Student: The binder covers an acidic stretch of helix on the target, with an exposed phenylalanine and leucine, along with the neighbouring loops. The target is a DNA-binding NtrC family response regulator from Alphaproteobacteria.

Its sequence is: MVDAPLHGCRVLVIEDEFLLADELADALRDAGAMVLGPVGTVQHAIDLIRAEARIDCAVVDVNLGGEMVFPAAELLQTRGIPFFFTTGYDASALPPSFRTVLRCEKPVDLRRLQQAISAMHSDRPEGGTVMRVPTPNR

The starting design, an 86-residue minibinder, is: MPRTLEELEAALERIAEKYRRFPGRDNQPYELYFPAFREALEEAGGDVEEAGRLFLAKVDRQPGVSPEIRRRVERFIEKVERLLLQ

Computed backbone of the complex, before any changes:
Amino acid sequence: MVDAPLHGCRVLVIEDEFLLADELADALRDAGAMVLGPVGTVQHAIDLIRAEARIDCAVVDVNLGGEMVFPAAELLQTRGIPFFFTTGYDASALPPSFRTVLRCEKPVDLRRLQQAISAMHSDRPEGGTVMRVPTPNR
Amino acid sequence: MPRTLEELEAALERIAEKYRRFPGRDNQPYELYFPAFREALEEAGGDVEEAGRLFLAKVDRQPGVSPEIRRRVERFIEKVERLLLQ
Repeated sequence: MVDAPLHGCRVLVIEDEFLLADELADALRDAGAMVLGPVGTVQHAIDLIRAEARIDCAVVDVNLGGEMVFPAAELLQTRGIPFFFTTGYDASALPPSFRTVLRCEKPVDLRRLQQAISAMHSDRPEGGTVMRVPTPNR
Repeated sequence: MPRTLEELEAALERIAEKYRRFPGRDNQPYELYFPAFREALEEAGGDVEEAGRLFLAKVDRQPGVSPEIRRRVERFIEKVERLLLQ
């Protein structure tokens, strides 16, 4: 029996490459999620985040066709929406406030995607993976 | 069971319809690529990998195609082939 670990979860996808965005959306739906978007620009992401009353988590590409996603990521943080970045090796370019956000290297496979989202929902670091590392106070 | 040409064309059209509704599509020239790939698919008789080769060959014969445009076409072909052969 296939587990549906994201059943009832409303997941926002921010990814500028249409075909990858479509693949991510299909994989999330197969896991039981409702997909918000996908959207491919910072402005469309901001508009969607402002319009949606409930977003449970987000999967966020850092570079949206040359625009950095950070204004949308700031809005997610302000609303307390958990998210992780998908990235193609640009981790050192992250602003300090985003350096503790979980990153998933491209290409993103379905198992890693489901594990990351499930861990954010769990609220408990069971199984050894820490999804959100607190910023060091020193 | 291999997909028929008609089934592949329907799958390609479903992908194209999703693209037309995608917020952010403006940075990607896929509106031009989907019809061209459909034509190549028909010429290849439903052979998806041959359709990709035919489309790229047609692009290579056009004057003024930059290396950046060619790489974009290659990425489109690779992803569409993967989606059609799933």

How do they fit together?

Tutor: Every structure and outcome here is a computed prediction, not a laboratory measurement. The binder's first helix sets Ile15, Lys18 and Tyr19 against target Phe18. The following loop lays Phe22 and Pro23 across the target's loops, with Gln28 and Tyr30 adding hydrogen bonds. The binder's fourth helix meets target Glu17, Leu19 and Glu23.

Student: With the starting design as the running best, what does the binder substitution p.Gln28Arg do?

Tutor: It is predicted to destabilize the complex severely. Binder Gln28 hydrogen-bonds to the backbone of target Asp16, whereas the mutant cannot be placed reliably on the target. Arginine might seem suited to an acidic surface, but it is probably too long for this close approach.

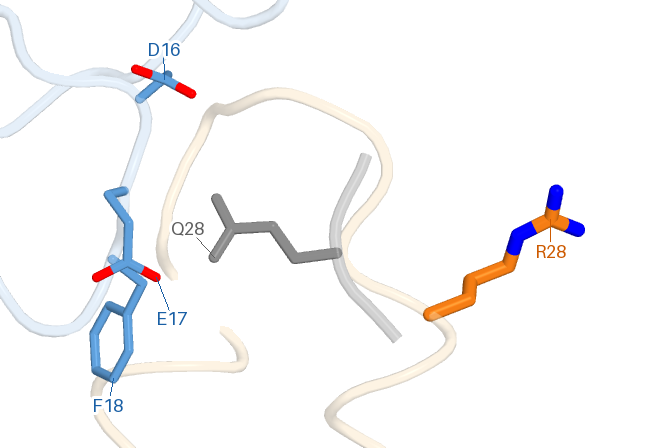
Binder p.Gln28Arg is laid onto the earlier pose, with the old side chain gray, the new one orange, and target Asp16, Glu17 and Phe18 blue. Here and below, any dashes link polar atoms that lie close in one sampled model; only those that persist from model to model count as bonds in the text.

Student: What about p.Lys79Arg together with p.Gln86His?

Tutor: Predicted affinity rises, and this mutant becomes the running best. In the fourth helix, Arg79 keeps lysine's salt bridge to target Glu17 and its contact with target Leu19. Packing against Glu17 passes from binder position 79 to Gln28. Neither residue at the binder's terminal position 86 steadily touches the target, and the gain cannot be assigned to either substitution alone.

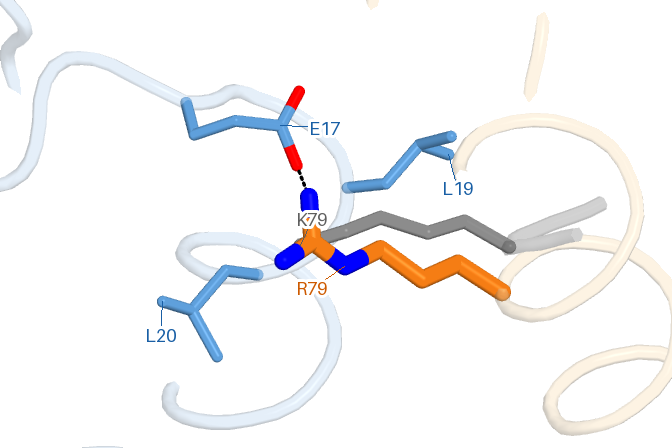
Binder p.Lys79Arg is shown with target Glu17, Leu19 and Leu20.

Student: How does p.Gln28Ser fare on that background?

Tutor: It is predicted to diminish binding. In the running best, Gln28 hydrogen-bonds to the backbone of target Asp16 and Phe18 and rests against Glu17. Serine makes no lasting contact, presumably because it is too short. Binder Val80 and Leu83 also lose touch with target Leu19 and Glu23, respectively.

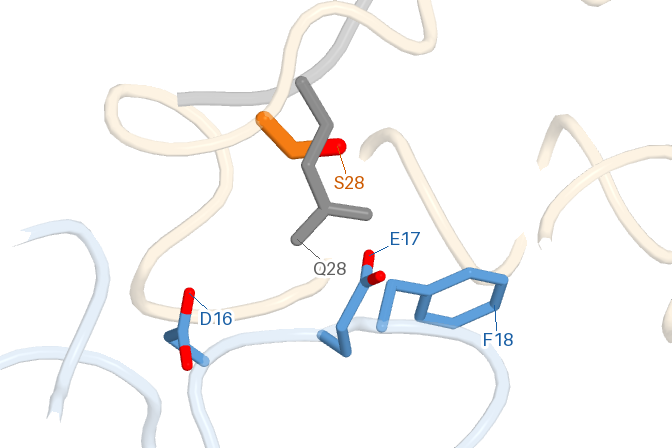
Binder p.Gln28Ser appears beside target Asp16, Glu17 and Phe18.

Student: And p.Gln28Arg, now that the binder carries Arg79 and His86?

Tutor: The predicted effect is strongly negative again. Glutamine's bonds to the target backbone give way to a complex with no dependable arrangement. The substitutions near the binder's end do not appear to make arginine any easier to accommodate.

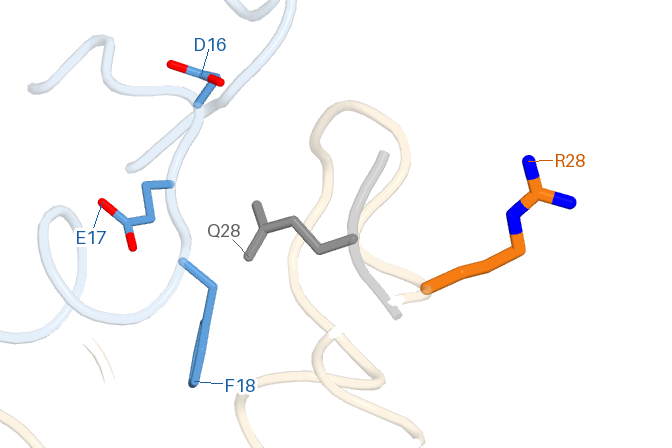
Binder p.Gln28Arg is drawn with target Asp16, Glu17 and Phe18.

Student: What happens with p.Tyr30Asn, in the same loop?

Tutor: Predicted affinity falls sharply. Tyr30 hydrogen-bonds to target Glu17 and lies against both Glu17 and Leu19, while the mutant's placement is uncertain. Asparagine can form hydrogen bonds too, but likely lacks the reach and broad ring that let tyrosine do both jobs.

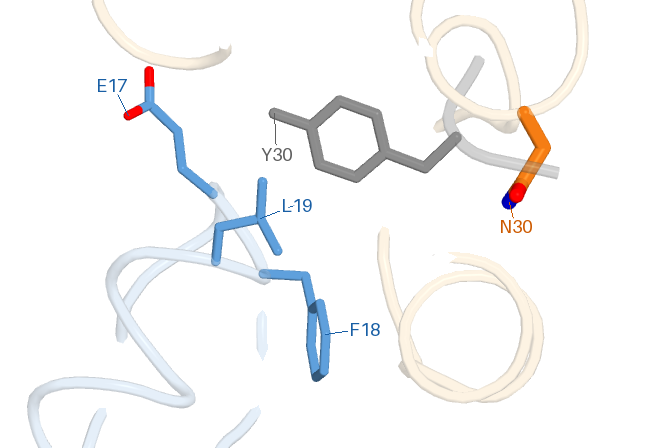
Binder p.Tyr30Asn is shown near target Glu17, Phe18 and Leu19.

Student: What does p.Phe22Asn do?

Tutor: It is predicted to be very harmful. From the binder's loop, Phe22 nestles among target Asp16, Phe18, Ala21, Pro38, Val39 and Gly40. With asparagine, no convincing binding mode emerges. A small polar amide is probably a poor replacement for a ring covering so much largely nonpolar surface.

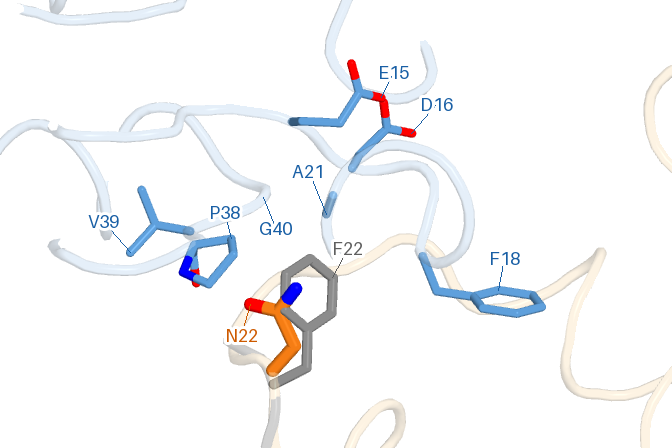
Binder p.Phe22Asn appears among target Asp16, Phe18, Ala21, Pro38, Val39 and Gly40.

Student: How about p.Leu83Phe in the fourth helix?

Tutor: This mutant is predicted to destabilize the complex. Leu83 leans on target Glu23, but phenylalanine finds no steady partner. Binder Gln28 also loses its contact with target Glu17 and its bond to the Phe18 backbone, and binder Val80 leaves target Leu19. The bulkier ring may disturb how the binder sits.

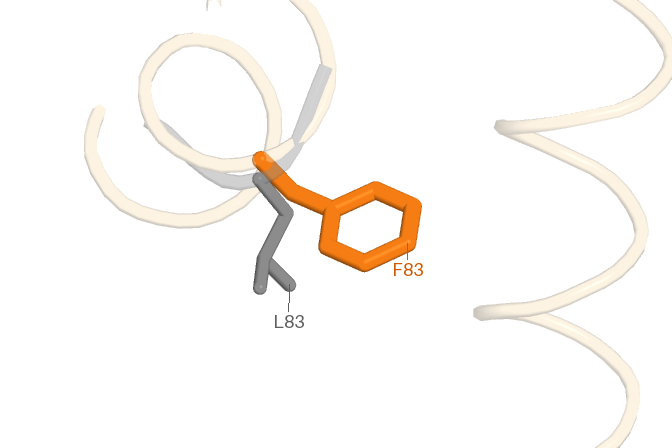
Binder p.Leu83Phe is shown with the old binder laid onto the new pose and no target residue near enough to draw.

Student: Suppose p.Arg79Lys is combined with p.Arg82Glu?

Tutor: The predicted effect is negative. Lys79 still touches target Leu19 but lacks the salt bridge to Glu17, and Glu82 loses arginine's bridge to target Glu23. Packing by binder Val80 and Leu83 goes too. Placing an acid near an acidic surface is a plausible cause, though this mutant does not separate the substitutions.

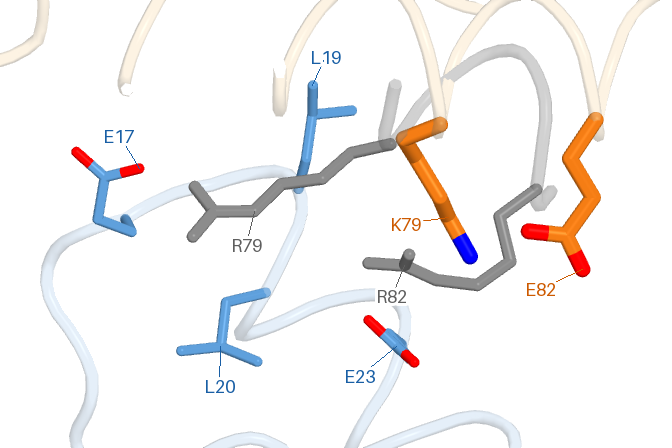
Binder p.Arg79Lys and p.Arg82Glu are drawn with target Glu17, Leu19, Leu20 and Glu23.

Student: What is the outcome for p.Pro23Phe?

Tutor: Predicted affinity falls. In the loop, Pro23 fits against target Val39 and His44 and makes a backbone-to-backbone hydrogen bond with Gly40. Phenylalanine only grazes target Phe18 and His44, and the binder shifts. Its fourth helix gains some packing, but Ile15 and Gln28 lose contacts, and binder Arg21 approaches the like-charged target Arg29. Proline's rigid ring may hold the loop in a shape that matches this surface.

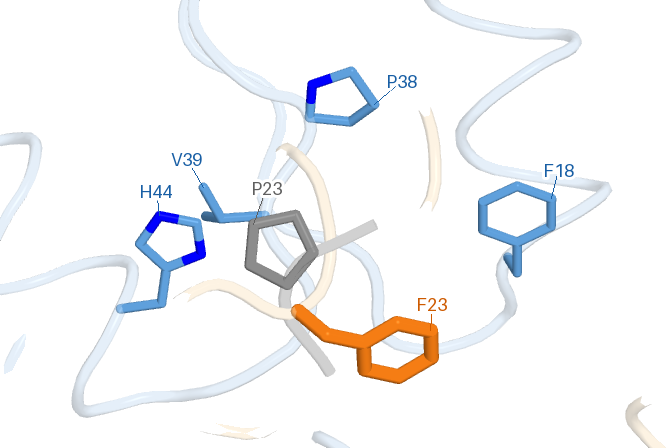
Binder p.Pro23Phe appears with target Phe18, Pro38, Val39 and His44.

Student: And p.Gln28Asn?

Tutor: It is predicted to boost binding, so Asn28 joins the running best. Asparagine keeps the hydrogen bonds to the backbone of target Asp16 and Phe18, and rests against Phe18 instead of Glu17. Set beside serine and arginine, this suggests that the site suits an amide, with the shorter one fitting more snugly.

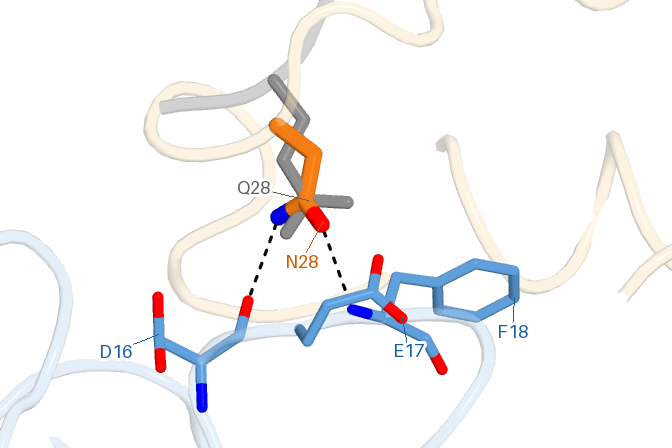
Binder p.Gln28Asn is shown beside target Asp16, Glu17 and Phe18.

Student: What comes of p.Phe22Gln?

Tutor: Predicted affinity drops steeply. The ring's broad contact, from target Phe18 across to Pro38, Val39 and Gly40, is replaced by no trustworthy placement at all. Glutamine is longer than asparagine yet also fares very badly, so the missing ingredient is probably nonpolar bulk.

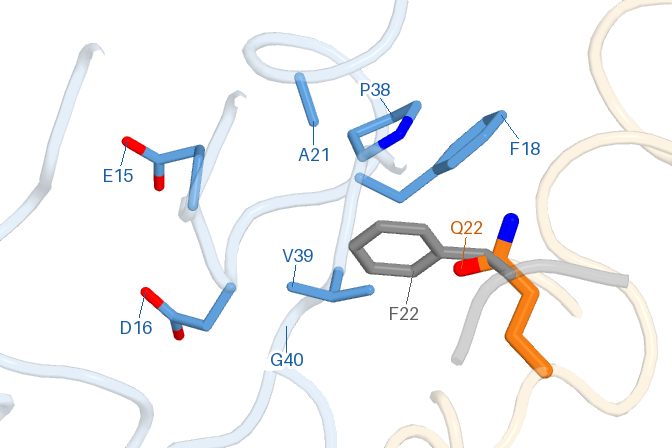
Binder p.Phe22Gln is laid onto the earlier pose among target Asp16, Phe18, Ala21, Pro38, Val39 and Gly40.

Student: How do p.Tyr30Met and p.Leu83Phe behave together?

Tutor: They are predicted to destabilize the complex greatly. Met30 keeps neither tyrosine's hydrogen bond to target Glu17 nor its packing against Glu17, Phe18 and Leu19, and Phe83 gives up target Glu23. Binder Arg75 gains a salt bridge to Glu17, but binder Lys18 loses its bridge to target Asp26, and Asn28 its bond to target Phe18. Since p.Leu83Phe is unfavorable alone, methionine cannot take all the blame.

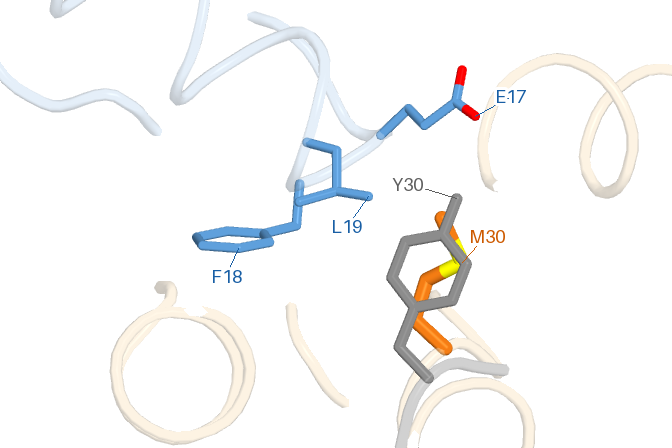
Binder p.Tyr30Met is drawn near target Glu17, Phe18 and Leu19.

Student: What about p.Pro23Phe with p.Asn28Trp?

Tutor: The pair is predicted to be highly harmful. Phe23 merely brushes the target, losing proline's bond to target Gly40, and Trp28 retains none of asparagine's contacts. The binder shifts, separating Ile15 from target Phe18 and breaking Tyr30's bond to target Glu17. New contacts, including a backbone hydrogen bond between binder Phe22 and target His44, apparently fail to compensate.

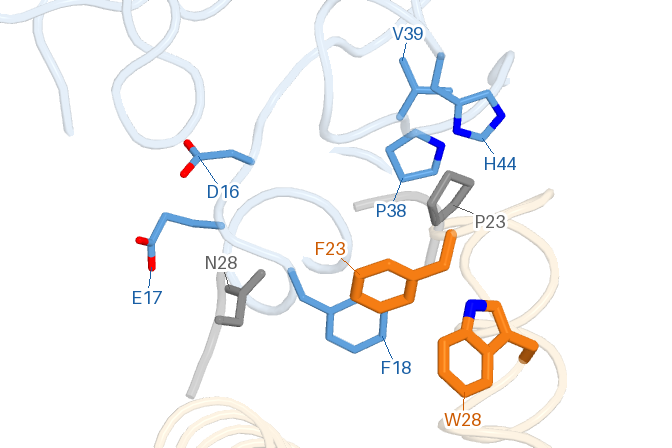
Binder p.Pro23Phe and p.Asn28Trp appear with target Asp16, Glu17, Phe18, Pro38, Val39 and His44.

Student: And p.Asn28Arg with p.Gly52Lys?

Tutor: This mutant is predicted to diminish binding drastically. Where Asn28 holds the target backbone in the running best, the mutant has no reliable docking position. Gly52, in the binder's third helix, has no regular target contact to lose. Arginine's earlier results at position 28 make it the likelier culprit, although lysine could contribute.

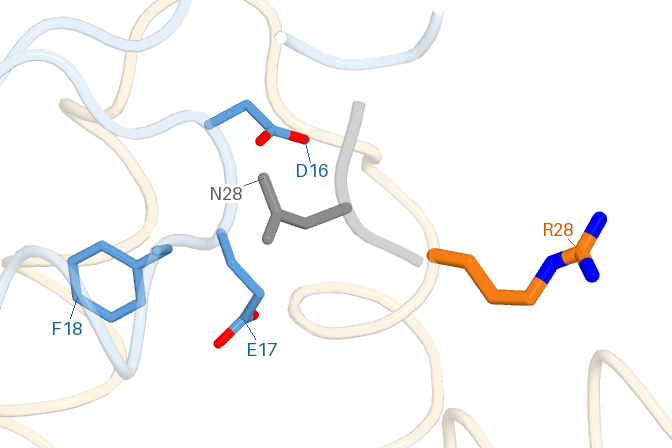
Binder p.Asn28Arg is laid onto the earlier pose beside target Asp16, Glu17 and Phe18.

Student: What follows from p.Tyr19Val plus p.Leu83Tyr?

Tutor: The predicted effect is large and negative. Binder Tyr19 normally touches target Phe18, and Leu83 touches target Glu23, but the mutant's position is too uncertain to read contacts from. Valine is short and less favorable in helices, while tyrosine puts another ring at position 83. Either could matter.

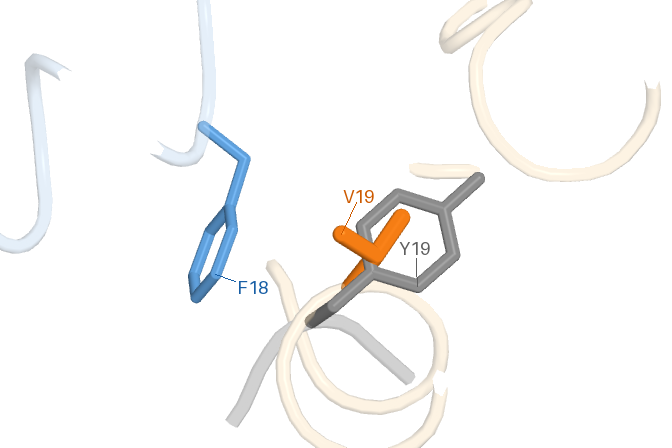
Binder p.Tyr19Val is shown with target Phe18.

Student: How does p.Lys18Arg in the first helix turn out?

Tutor: It is predicted to stabilize the complex and is carried forward in the running best. Lysine touches target Phe18 and forms salt bridges with target Asp22 and Asp26. Arginine gives up Asp26 but keeps the others and adds packing against Asp22. Its flat charged group may fit this spot well enough to outweigh the lost bridge.

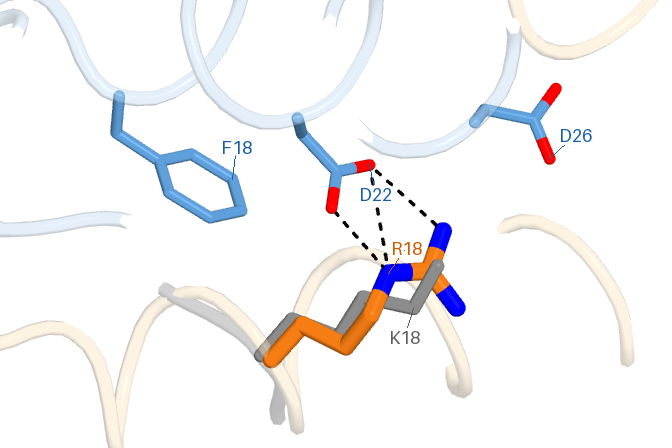
Binder p.Lys18Arg appears beside target Phe18, Asp22 and Asp26.

Student: What do p.Tyr19Met and p.Tyr30Met do together?

Tutor: Predicted affinity falls a long way. Met19 still reaches target Phe18, but Met30 retains only target Leu19, losing Glu17 and Phe18. Binder Asn28 also loses its backbone bonds and packing, while binder Arg75 picks up a salt bridge to Glu17. Tyr30 may help seat the whole loop, though its role is not isolated here.

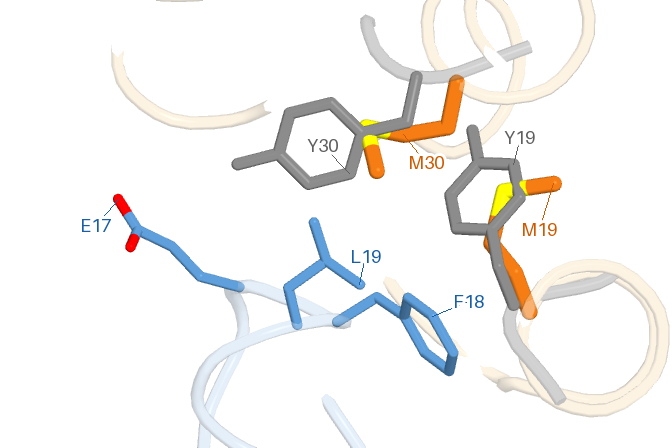
Binder p.Tyr30Met and p.Tyr19Met are drawn with target Glu17, Phe18 and Leu19.

Student: What about p.Arg79Lys on its own?

Tutor: It is predicted to be harmless, with little change either way, and the running best keeps arginine. Both side chains bridge to target Glu17 and touch target Leu19. This points toward p.Arg82Glu as the trouble in the earlier pairing, though the background differs. It also leaves the gain from p.Lys79Arg with p.Gln86His without a clear explanation.

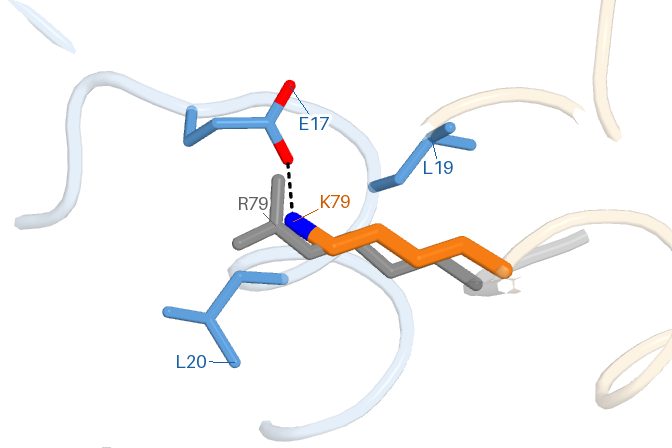
Binder p.Arg79Lys is shown near target Glu17, Leu19 and Leu20.

Student: And p.Ile15Phe with p.Asp26Glu on the binder?

Tutor: The pair is predicted to be helpful and gives a new running best. Phe15, like isoleucine, lies against target Phe18, perhaps offering it more surface. In the binder's loop, Glu26 just grazes target Thr41, where aspartate has no steady contact. Binder Arg79 trades its bridge with target Glu17 for one with Asp22 and packs against Asp22 and Glu23, while binder Arg18 and Val80 lose some packing. Neither substitution can be credited separately.

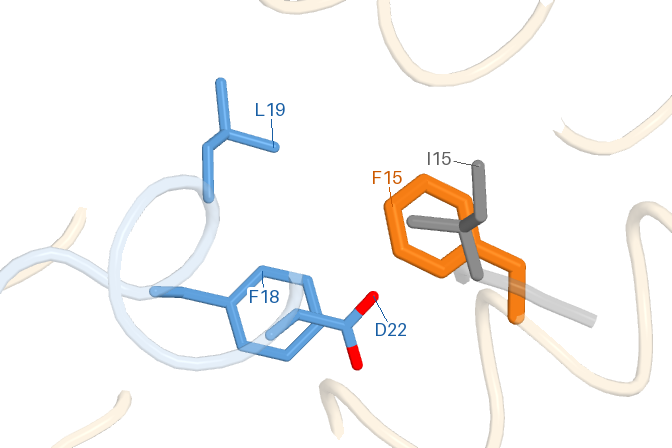
Binder p.Ile15Phe appears with target Phe18, Leu19 and Asp22.

Student: Which design is best overall?

Tutor: That last mutant, which carries p.Ile15Phe, p.Lys18Arg, p.Asp26Glu, p.Gln28Asn, p.Lys79Arg and p.Gln86His. Its predicted binding is far better than the starting design's, and its interface is modelled with confidence.

Its sequence is: MPRTLEELEAALERFAERYRRFPGRENNPYELYFPAFREALEEAGGDVEEAGRLFLAKVDRQPGVSPEIRRRVERFIERVERLLLH

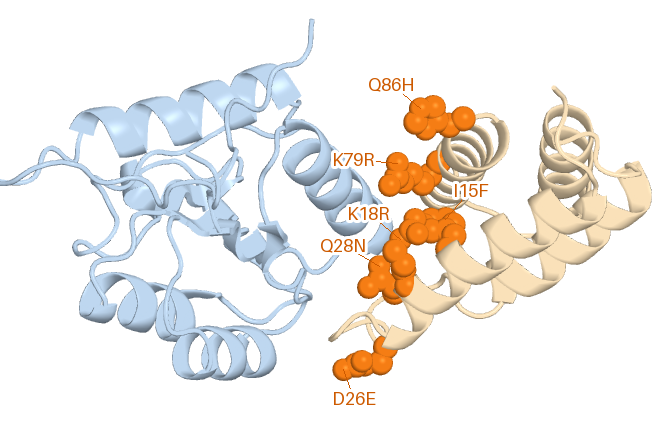
The whole final complex is shown with the target pale blue, the binder pale orange and the side chains that differ from the start as orange spheres.

Student: So what does this target want from a binder?

Tutor: The predictions favor surrounding target Phe18, with binder Phe15, Arg18 and Tyr19 from the first helix and a closely fitted loop alongside. The evidence is clearest in that loop. Position 22 suits a large nonpolar ring, and position 23 a proline whose backbone meets target Gly40. Position 28 suits an amide, preferably asparagine, that bonds to the backbone of target Asp16 and Phe18. Position 30 suits tyrosine, which bonds to target Glu17 while covering Phe18 and Leu19.

Along the target's acidic helix, the predictions favor positive charge on the binder: arginine at 18, arginine or lysine at 79, and arginine at 82 facing target Glu23. Binder Phe76 covers target Leu19, though no mutant tests it. They disfavor polar amides at binder position 22, phenylalanine at 23 or 83, serine or arginine at 28, replacing Tyr30, and probably an acid at 82. Even on this acidic target, they favor keeping the loop's shape and hydrogen bonds over adding positive charge at position 28.